# Fitting a nanobody to a cyanobacterial GST-domain protein

How does a binder grip a patch of helices and loops where greasy side chains lie among charged and polar groups? It must cover nonpolar surface while finding partners for the polar groups it takes away from water. Here a nanobody faces that problem on a GST C-terminal domain-containing protein from Cyanophyceae. All structures and binding outcomes are computed, not measured at the bench.

Target: MLPSDAKDLAIVGMVELATNELLPATVPLSPVMLGLSAGDPEKIEQALQKISIVLKFFESLLDERPFFGSENITLAEPLAGTVLPWLPRGGVSLSGYPKLNAWCDRIQARPSWQATEATPEIMEAFKSSPMIARMAAAQNS

Starting nanobody: EVQLVESGGGLVQAGGSLRLSCVASGIGANVNRMAWYRQPPGNERDWVATIGDELLVYADSVKGRFTVSRDNAKNTLYLQMNSLEPEDTATYYCWDYRNKIWGQGTLVTVSS

Predicted structure:
Amino acid sequence: MLPSDAKDLAIVGMVELATNELLPATVPLSPVMLGLSAGDPEKIEQALQKISIVLKFFESLLDERPFFGSENITLAEPLAGTVLPWLPRGGVSLSGYPKLNAWCDRIQARPSWQATEATPEIMEAFKSSPMIARMAAAQNS
Amino acid sequence: EVQLVESGGGLVQAGGSLRLSCVASGIGANVNRMAWYRQPPGNERDWVATIGDELLVYADSVKGRFTVSRDNAKNTLYLQMNSLEPEDTATYYCWDYRNKIWGQGTLVTVSS
């Protein structure tokens, strides 16, 4: 669903843009977030700066309503839901962003979210995957 | 210029605990984006943990035994080391990602 108000519709669009900024910033951190290796110190520094900037921006997009730009679920929720609720599992705390943290709690409490959530067994299989090996190898330059 | 000074190292029996400190000083010093590393005798420097504004992660070898914290008012980074093992014997260094500097190191020796 999309909000009808132009300002609120723009908020949903900004969530998409912020998600597209955040996701690539986590790539250099993936080996570190998974506890696999030290990572490239310069790429780590750049990623930490970017993540801080983007998380602050997400926080600024939440007002008193429970969702981005709406009292109800919009397209912003599944978009941001691909990355934000997973960050704490990789060691990225959202405690400094109280509105965003509460938003993540609301998303994770939904039955639809819980039905699609990766189990510990799936996460272990993913950690063993060729994709993770490829990401870890890119870290070694 | 920023400087890092580690302290708190010493001799401890296996199973024991130590708390290391890393004090950042100088104009613009902070401990916002830091790491702990260690260098076992005769070996290369190994990553221990990384802490940023939002990030806190540990190497698998120390998870559950080591805890990183900080006191921003004192520009001090801490490493609480519990359940120490002889293989934890090393010189421990803090690293500042922003300024790209190391401290001088503090030696931890864990006897069996």

Numbering runs sequentially along each chain, without an antibody scheme. Every substitution is in the binder and is made on the current lead, initially the starting nanobody.

## E54P

Binder E54, in CDR2, hydrogen-bonds to target S52 and Y97, touches target L55, and pairs backbones with target S93. True or false: E54P strengthens predicted binding.

Result: False; predicted binding weakens. No reliable pose emerges. Proline cannot make glutamate's side-chain hydrogen bonds, and its rigidity may not suit the loop as it stands.

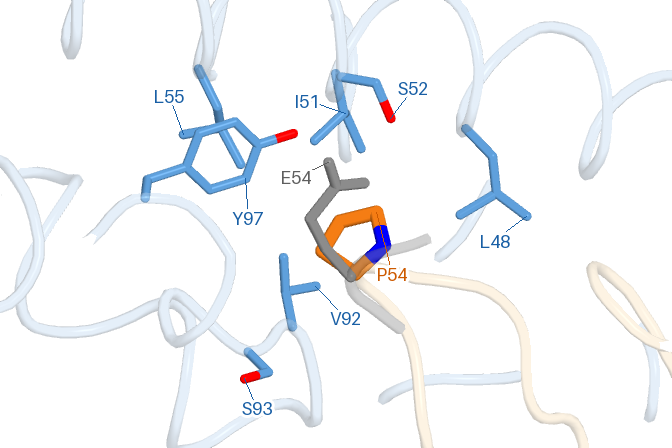
E54P near target S52, S93 and Y97, with the old side chain gray, the new one orange and target residues blue. Dashes in these pictures mark polar contacts in a single prediction; the text goes by what most predictions agree on, which may be fewer bonds.

## E54P and K100R

The same proline now comes with a change to binder K100, which forms a salt bridge from CDR3 to target E42. A colleague expects this pair to bind more poorly than the current lead. Do you agree?

Result: Your colleague is right, as predicted binding falls sharply. The placement is again uncertain. The drop exceeds that for E54P alone, hinting that keeping the charge is not enough at position 100.

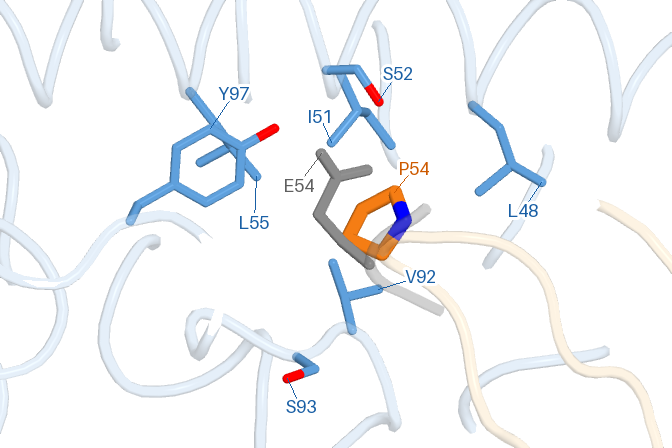
E54P beside target S52, S93 and Y97.

## R33S and L55F

Binder R33, in CDR1, makes a salt bridge with target E45 and leans on target L48. Binder L55 meets target L48 and G91. Does this pair improve predicted binding?

Result: No, it makes it much worse. The model cannot settle on a pose. Lost charge or crowding by the ring could be responsible.

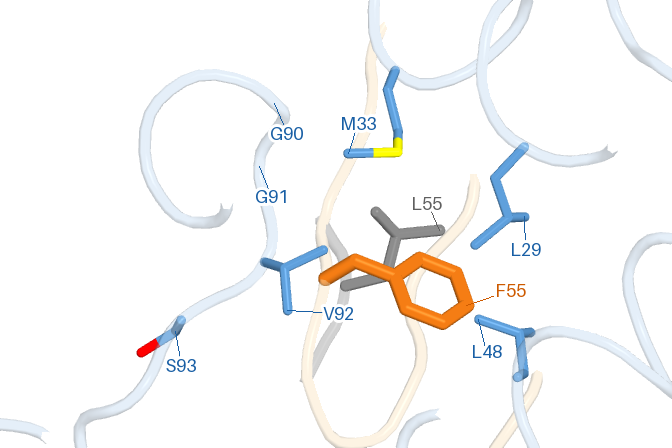
L55F laid onto the earlier pose, near target L48 and G91.

## Y97R

Binder Y97, in CDR3, rests against target P41, I44 and E45. Does Y97R hurt predicted binding?

Result: Yes, it hurts. In a different pose, arginine forms a salt bridge with target E45 but leaves P41 and I44. The ion pair apparently cannot repay the lost nonpolar contact.

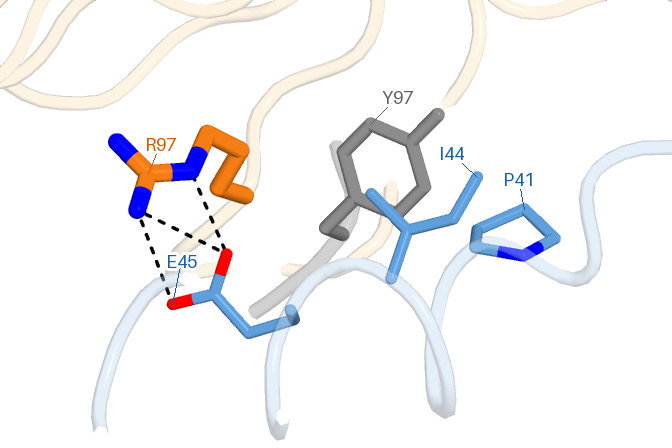
Y97R with target P41, I44 and E45.

## L56P

Binder L56 makes a backbone-to-backbone hydrogen bond with target G91. Is L56P likely to gain or lose affinity?

Result: It is predicted to lose affinity. The pose shifts and position 56 has no lasting contact. Binder R33 loses its packing against target E45 and L48, and binder W47 leaves target V32. Proline has no backbone NH and restricts the chain, either of which could break the G91 pairing.

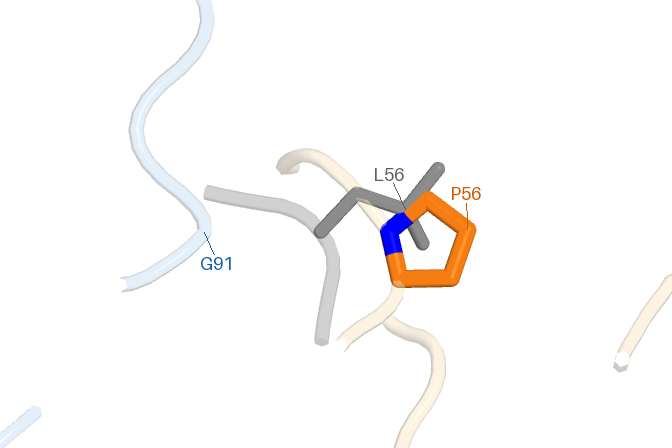
L56P next to target G91.

## R33M

Here binder R33, the partner of target E45 and L48, changes alone. If the current lead acquires R33M, which way does predicted binding move?

Result: Steeply downward. No trustworthy pose remains. Methionine offers a long, greasy chain without the charge, so the salt bridge is probably what is missed.

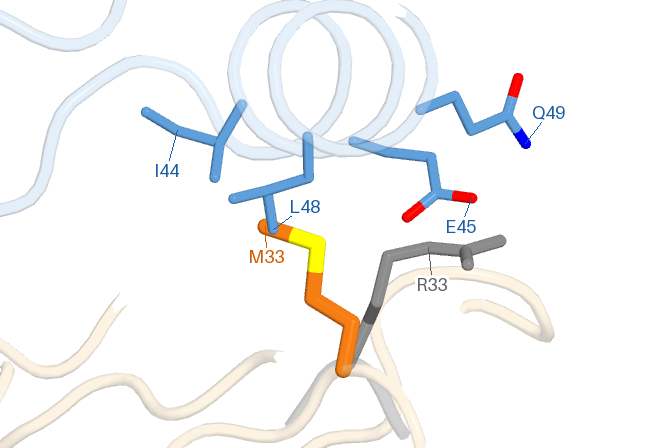
R33M laid onto the earlier pose, near target E45 and L48.

## W95E

Binder W95 lies against target P41. True or false: W95E strengthens predicted binding.

Result: False; predicted binding becomes far weaker. The pose is unresolved. An aromatic face suits a proline ring, whereas glutamate probably gives up that fit and brings negative charge toward an acidic stretch of the target.

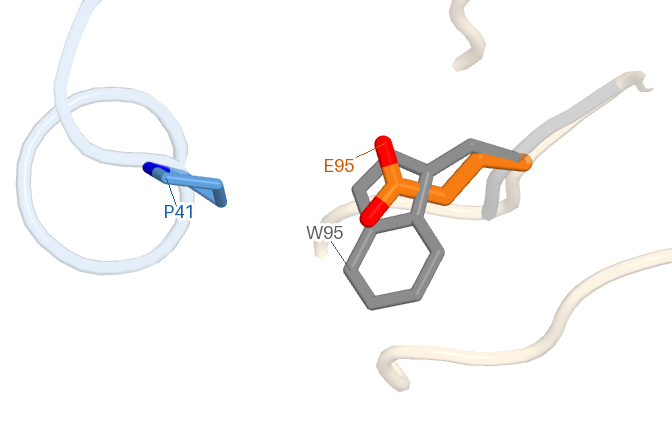
W95E laid onto the earlier pose, beside target P41.

## R33Y and L56N

Binder R33 bridges to target E45, while binder L56 pairs with the backbone of target G91. Your colleague thinks this variant binds more poorly. Does the prediction agree?

Result: Yes, by a wide margin. No dependable pose forms. Removing the charge at 33 again could explain this, leaving asparagine's effect unknown.

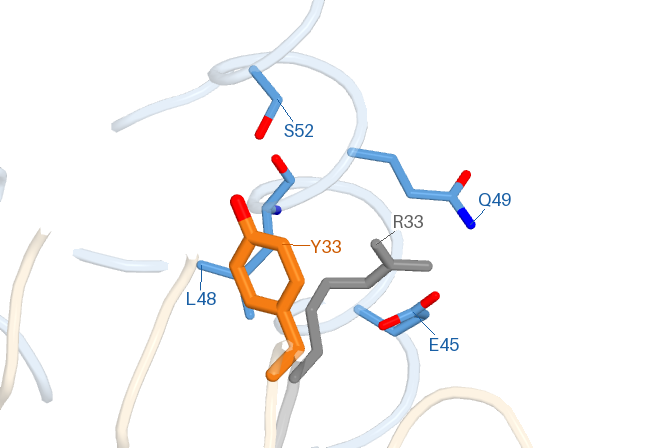
R33Y laid onto the earlier pose, near target E45 and L48.

## E54D and Y97F

Binder E54, which bonds to target S52, S93 and Y97, is shortened. The binder's own Y97, against target P41, I44 and E45, loses its hydroxyl. Does the pair improve predicted binding?

Result: No, it is roughly neutral, and the current lead stays. In a different pose, D54 forms a salt bridge with target K56 and touches target Y97, while F97 meets target E45. New contacts may offset lost ones.

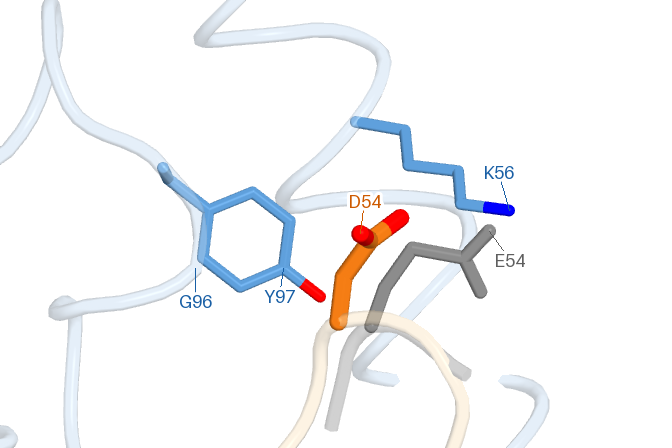
E54D with the old binder laid onto the new pose, near target K56 and Y97.

## D53L

Binder D53 only grazes target S52. Does D53L hurt predicted binding?

Result: Yes, badly. The model finds no convincing pose. So faint a contact does not explain the loss; aspartate may help shape CDR2.

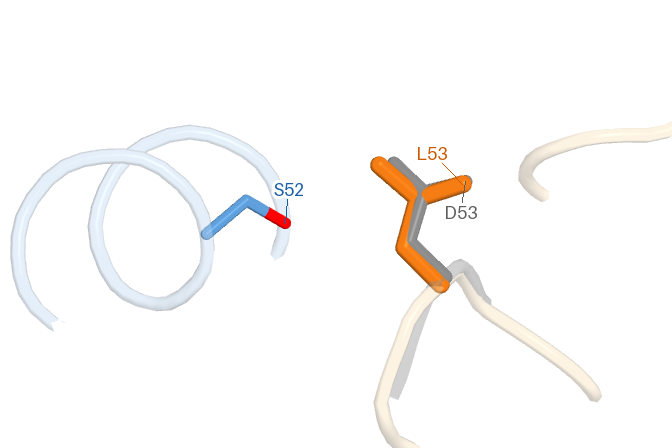
D53L laid onto the earlier pose, beside target S52.

## K100H

Binder K100 pairs its charge with target E42. Is K100H likely to gain or lose affinity?

Result: It is predicted to lose a great deal. The placement becomes uncertain. Histidine, shorter and mostly neutral, probably cannot sustain the salt bridge.

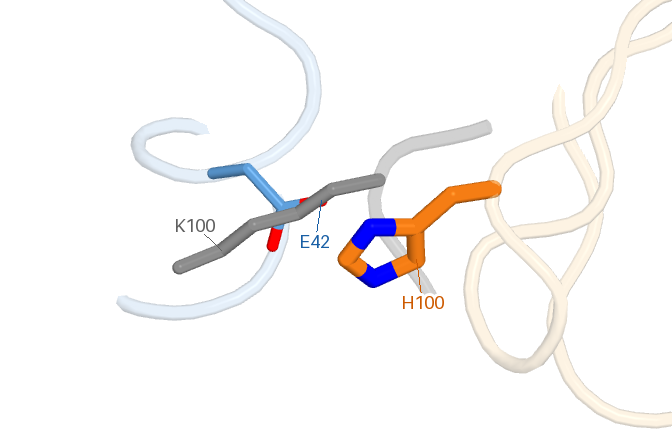
K100H beside target E42.

## E54P and L56T

Binder E54 bonds to target S52, S93 and Y97, and binder L56 to target G91. If the current lead acquires both substitutions, which way does predicted binding move?

Result: Upward, and both are carried forward. P54 nestles against target L48 and V92, and the backbone bonds to target S93 and G91 survive. Binder R33 gives up its packing against target E45 and L48, and binder W47 leaves target V32.

E54P alone lowered predicted binding, so its effect appears to depend on position 56. Threonine favors an extended backbone and may help the stiffened loop align, but L56T is not tested alone.

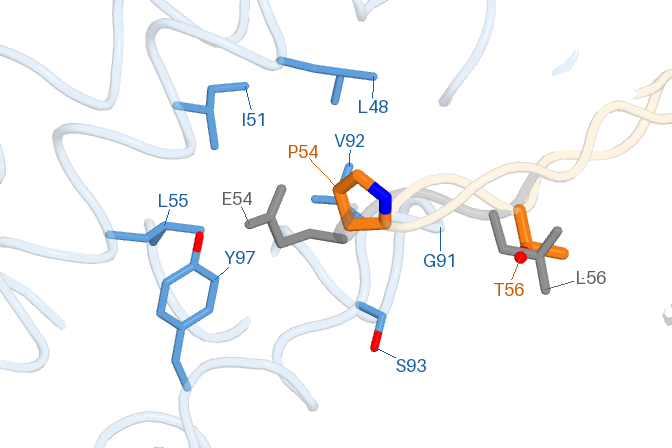
E54P and L56T with target L48, G91, V92 and S93.

## Y97R with P54 and T56 in place

In the current lead, binder Y97 touches target P41. True or false: Y97R now strengthens predicted binding.

Result: False; predicted binding drops sharply. This time no credible pose appears. Both backgrounds suggest that a ring suits this spot better than a flexible charged chain.

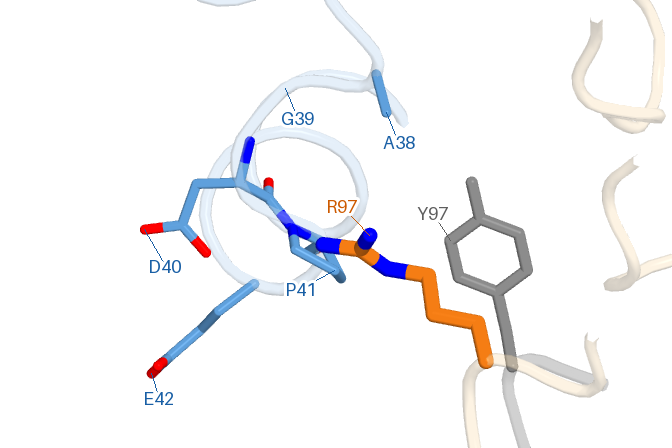
Y97R laid onto the earlier pose, near target P41 and E42.

## P54Q

Binder P54 touches target L48 and pairs backbones with target S93, with target V92 also in contact. Is your colleague right to expect poorer binding from P54Q?

Result: No, predicted binding is comparable, and proline stays. In a different pose, glutamine hydrogen-bonds to the backbone of target G96 and lies against target Y97. Position 54 seems to allow alternative arrangements.

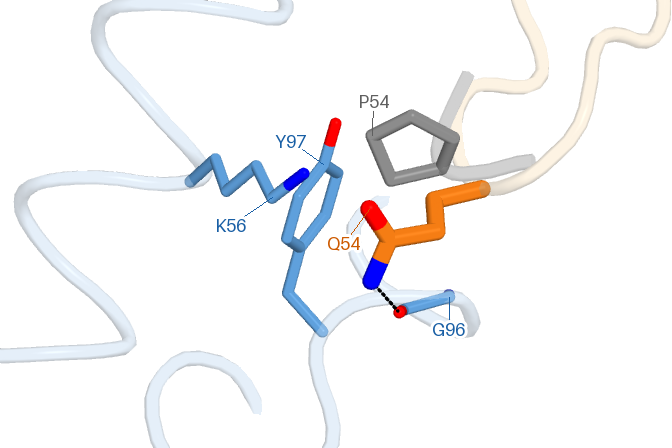
P54Q with the old binder laid onto the new pose, near target G96 and Y97.

## G52L

Binder G52, in CDR2, has no side chain and no persistent target contact. Does G52L improve predicted binding?

Result: Yes, greatly, and it joins the current lead. Leucine reaches target I44, and binder V57 gains target M33, although binder P54 leaves target V92. The new side chain probably fills a gap and shields nonpolar surface from water.

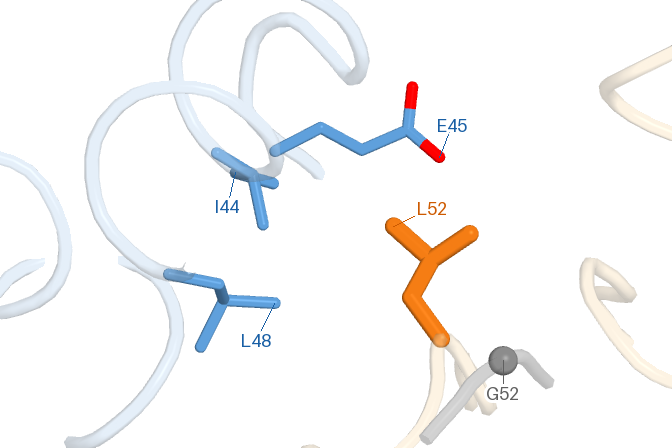
G52L with target I44, E45 and L48.

## L55I

Binder L55 sits against target L48 and G91. Does L55I hurt predicted binding?

Result: Yes, it hurts, so leucine stays. Isoleucine keeps target L48 but trades G91 for V92. Binder L52 gains target E45, while binder V57 loses target M33. Branching closer to the backbone probably nudges the loop into a poorer fit.

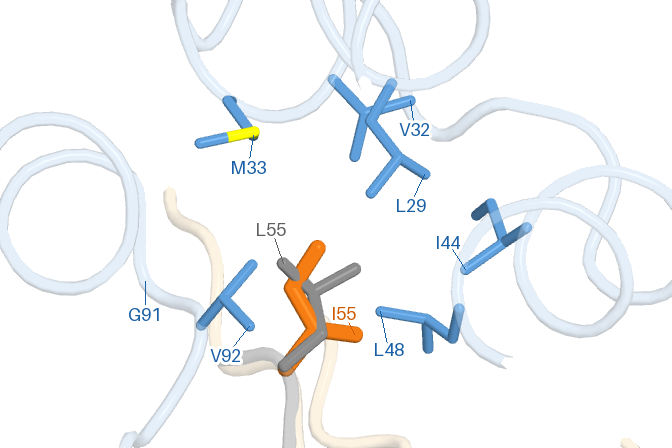
L55I among target L48, G91 and V92.

## What this target wants

The best design carries G52L, E54P and L56T. It has a confidently modelled interface and is predicted to bind far better than the start.

Final nanobody: EVQLVESGGGLVQAGGSLRLSCVASGIGANVNRMAWYRQPPGNERDWVATILDPLTVYADSVKGRFTVSRDNAKNTLYLQMNSLEPEDTATYYCWDYRNKIWGQGTLVTVSS

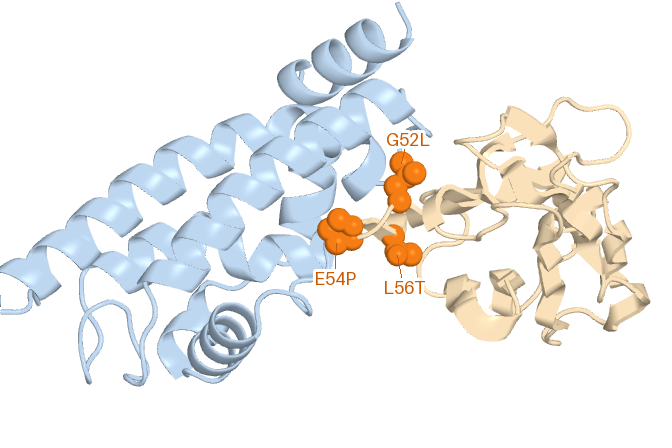
The final complex, with the target pale blue, the binder pale orange and changed side chains as orange spheres.

The predictions favor a largely nonpolar CDR2, with binder L52 against target I44, P54 and L55 against target L48, and V57 against target V32 and M33. Backbone bonds from positions 54 and 56 to target S93 and G91 hold the loop alongside. Proline at 54 is favored with threonine at 56, though glutamine does about as well in another pose.

Around that core, the predictions favor a positive R33 opposite target E45 and an aromatic ring at 97 against target P41. The framework also takes part, though no substitution tests it: binder W47 covers target G35, S37 and A38, and D60 pairs with target G35 and K127. Binder K63 bonds to the backbone of target M33 and L34, despite the like charge of K127 nearby.

The predictions argue against neutral residues at 33, proline at 56, isoleucine at 55 and arginine at 97. They also favor keeping binder D53, W95 and K100, whose replacements fare badly in the starting background even though none is among the final design's main contacts.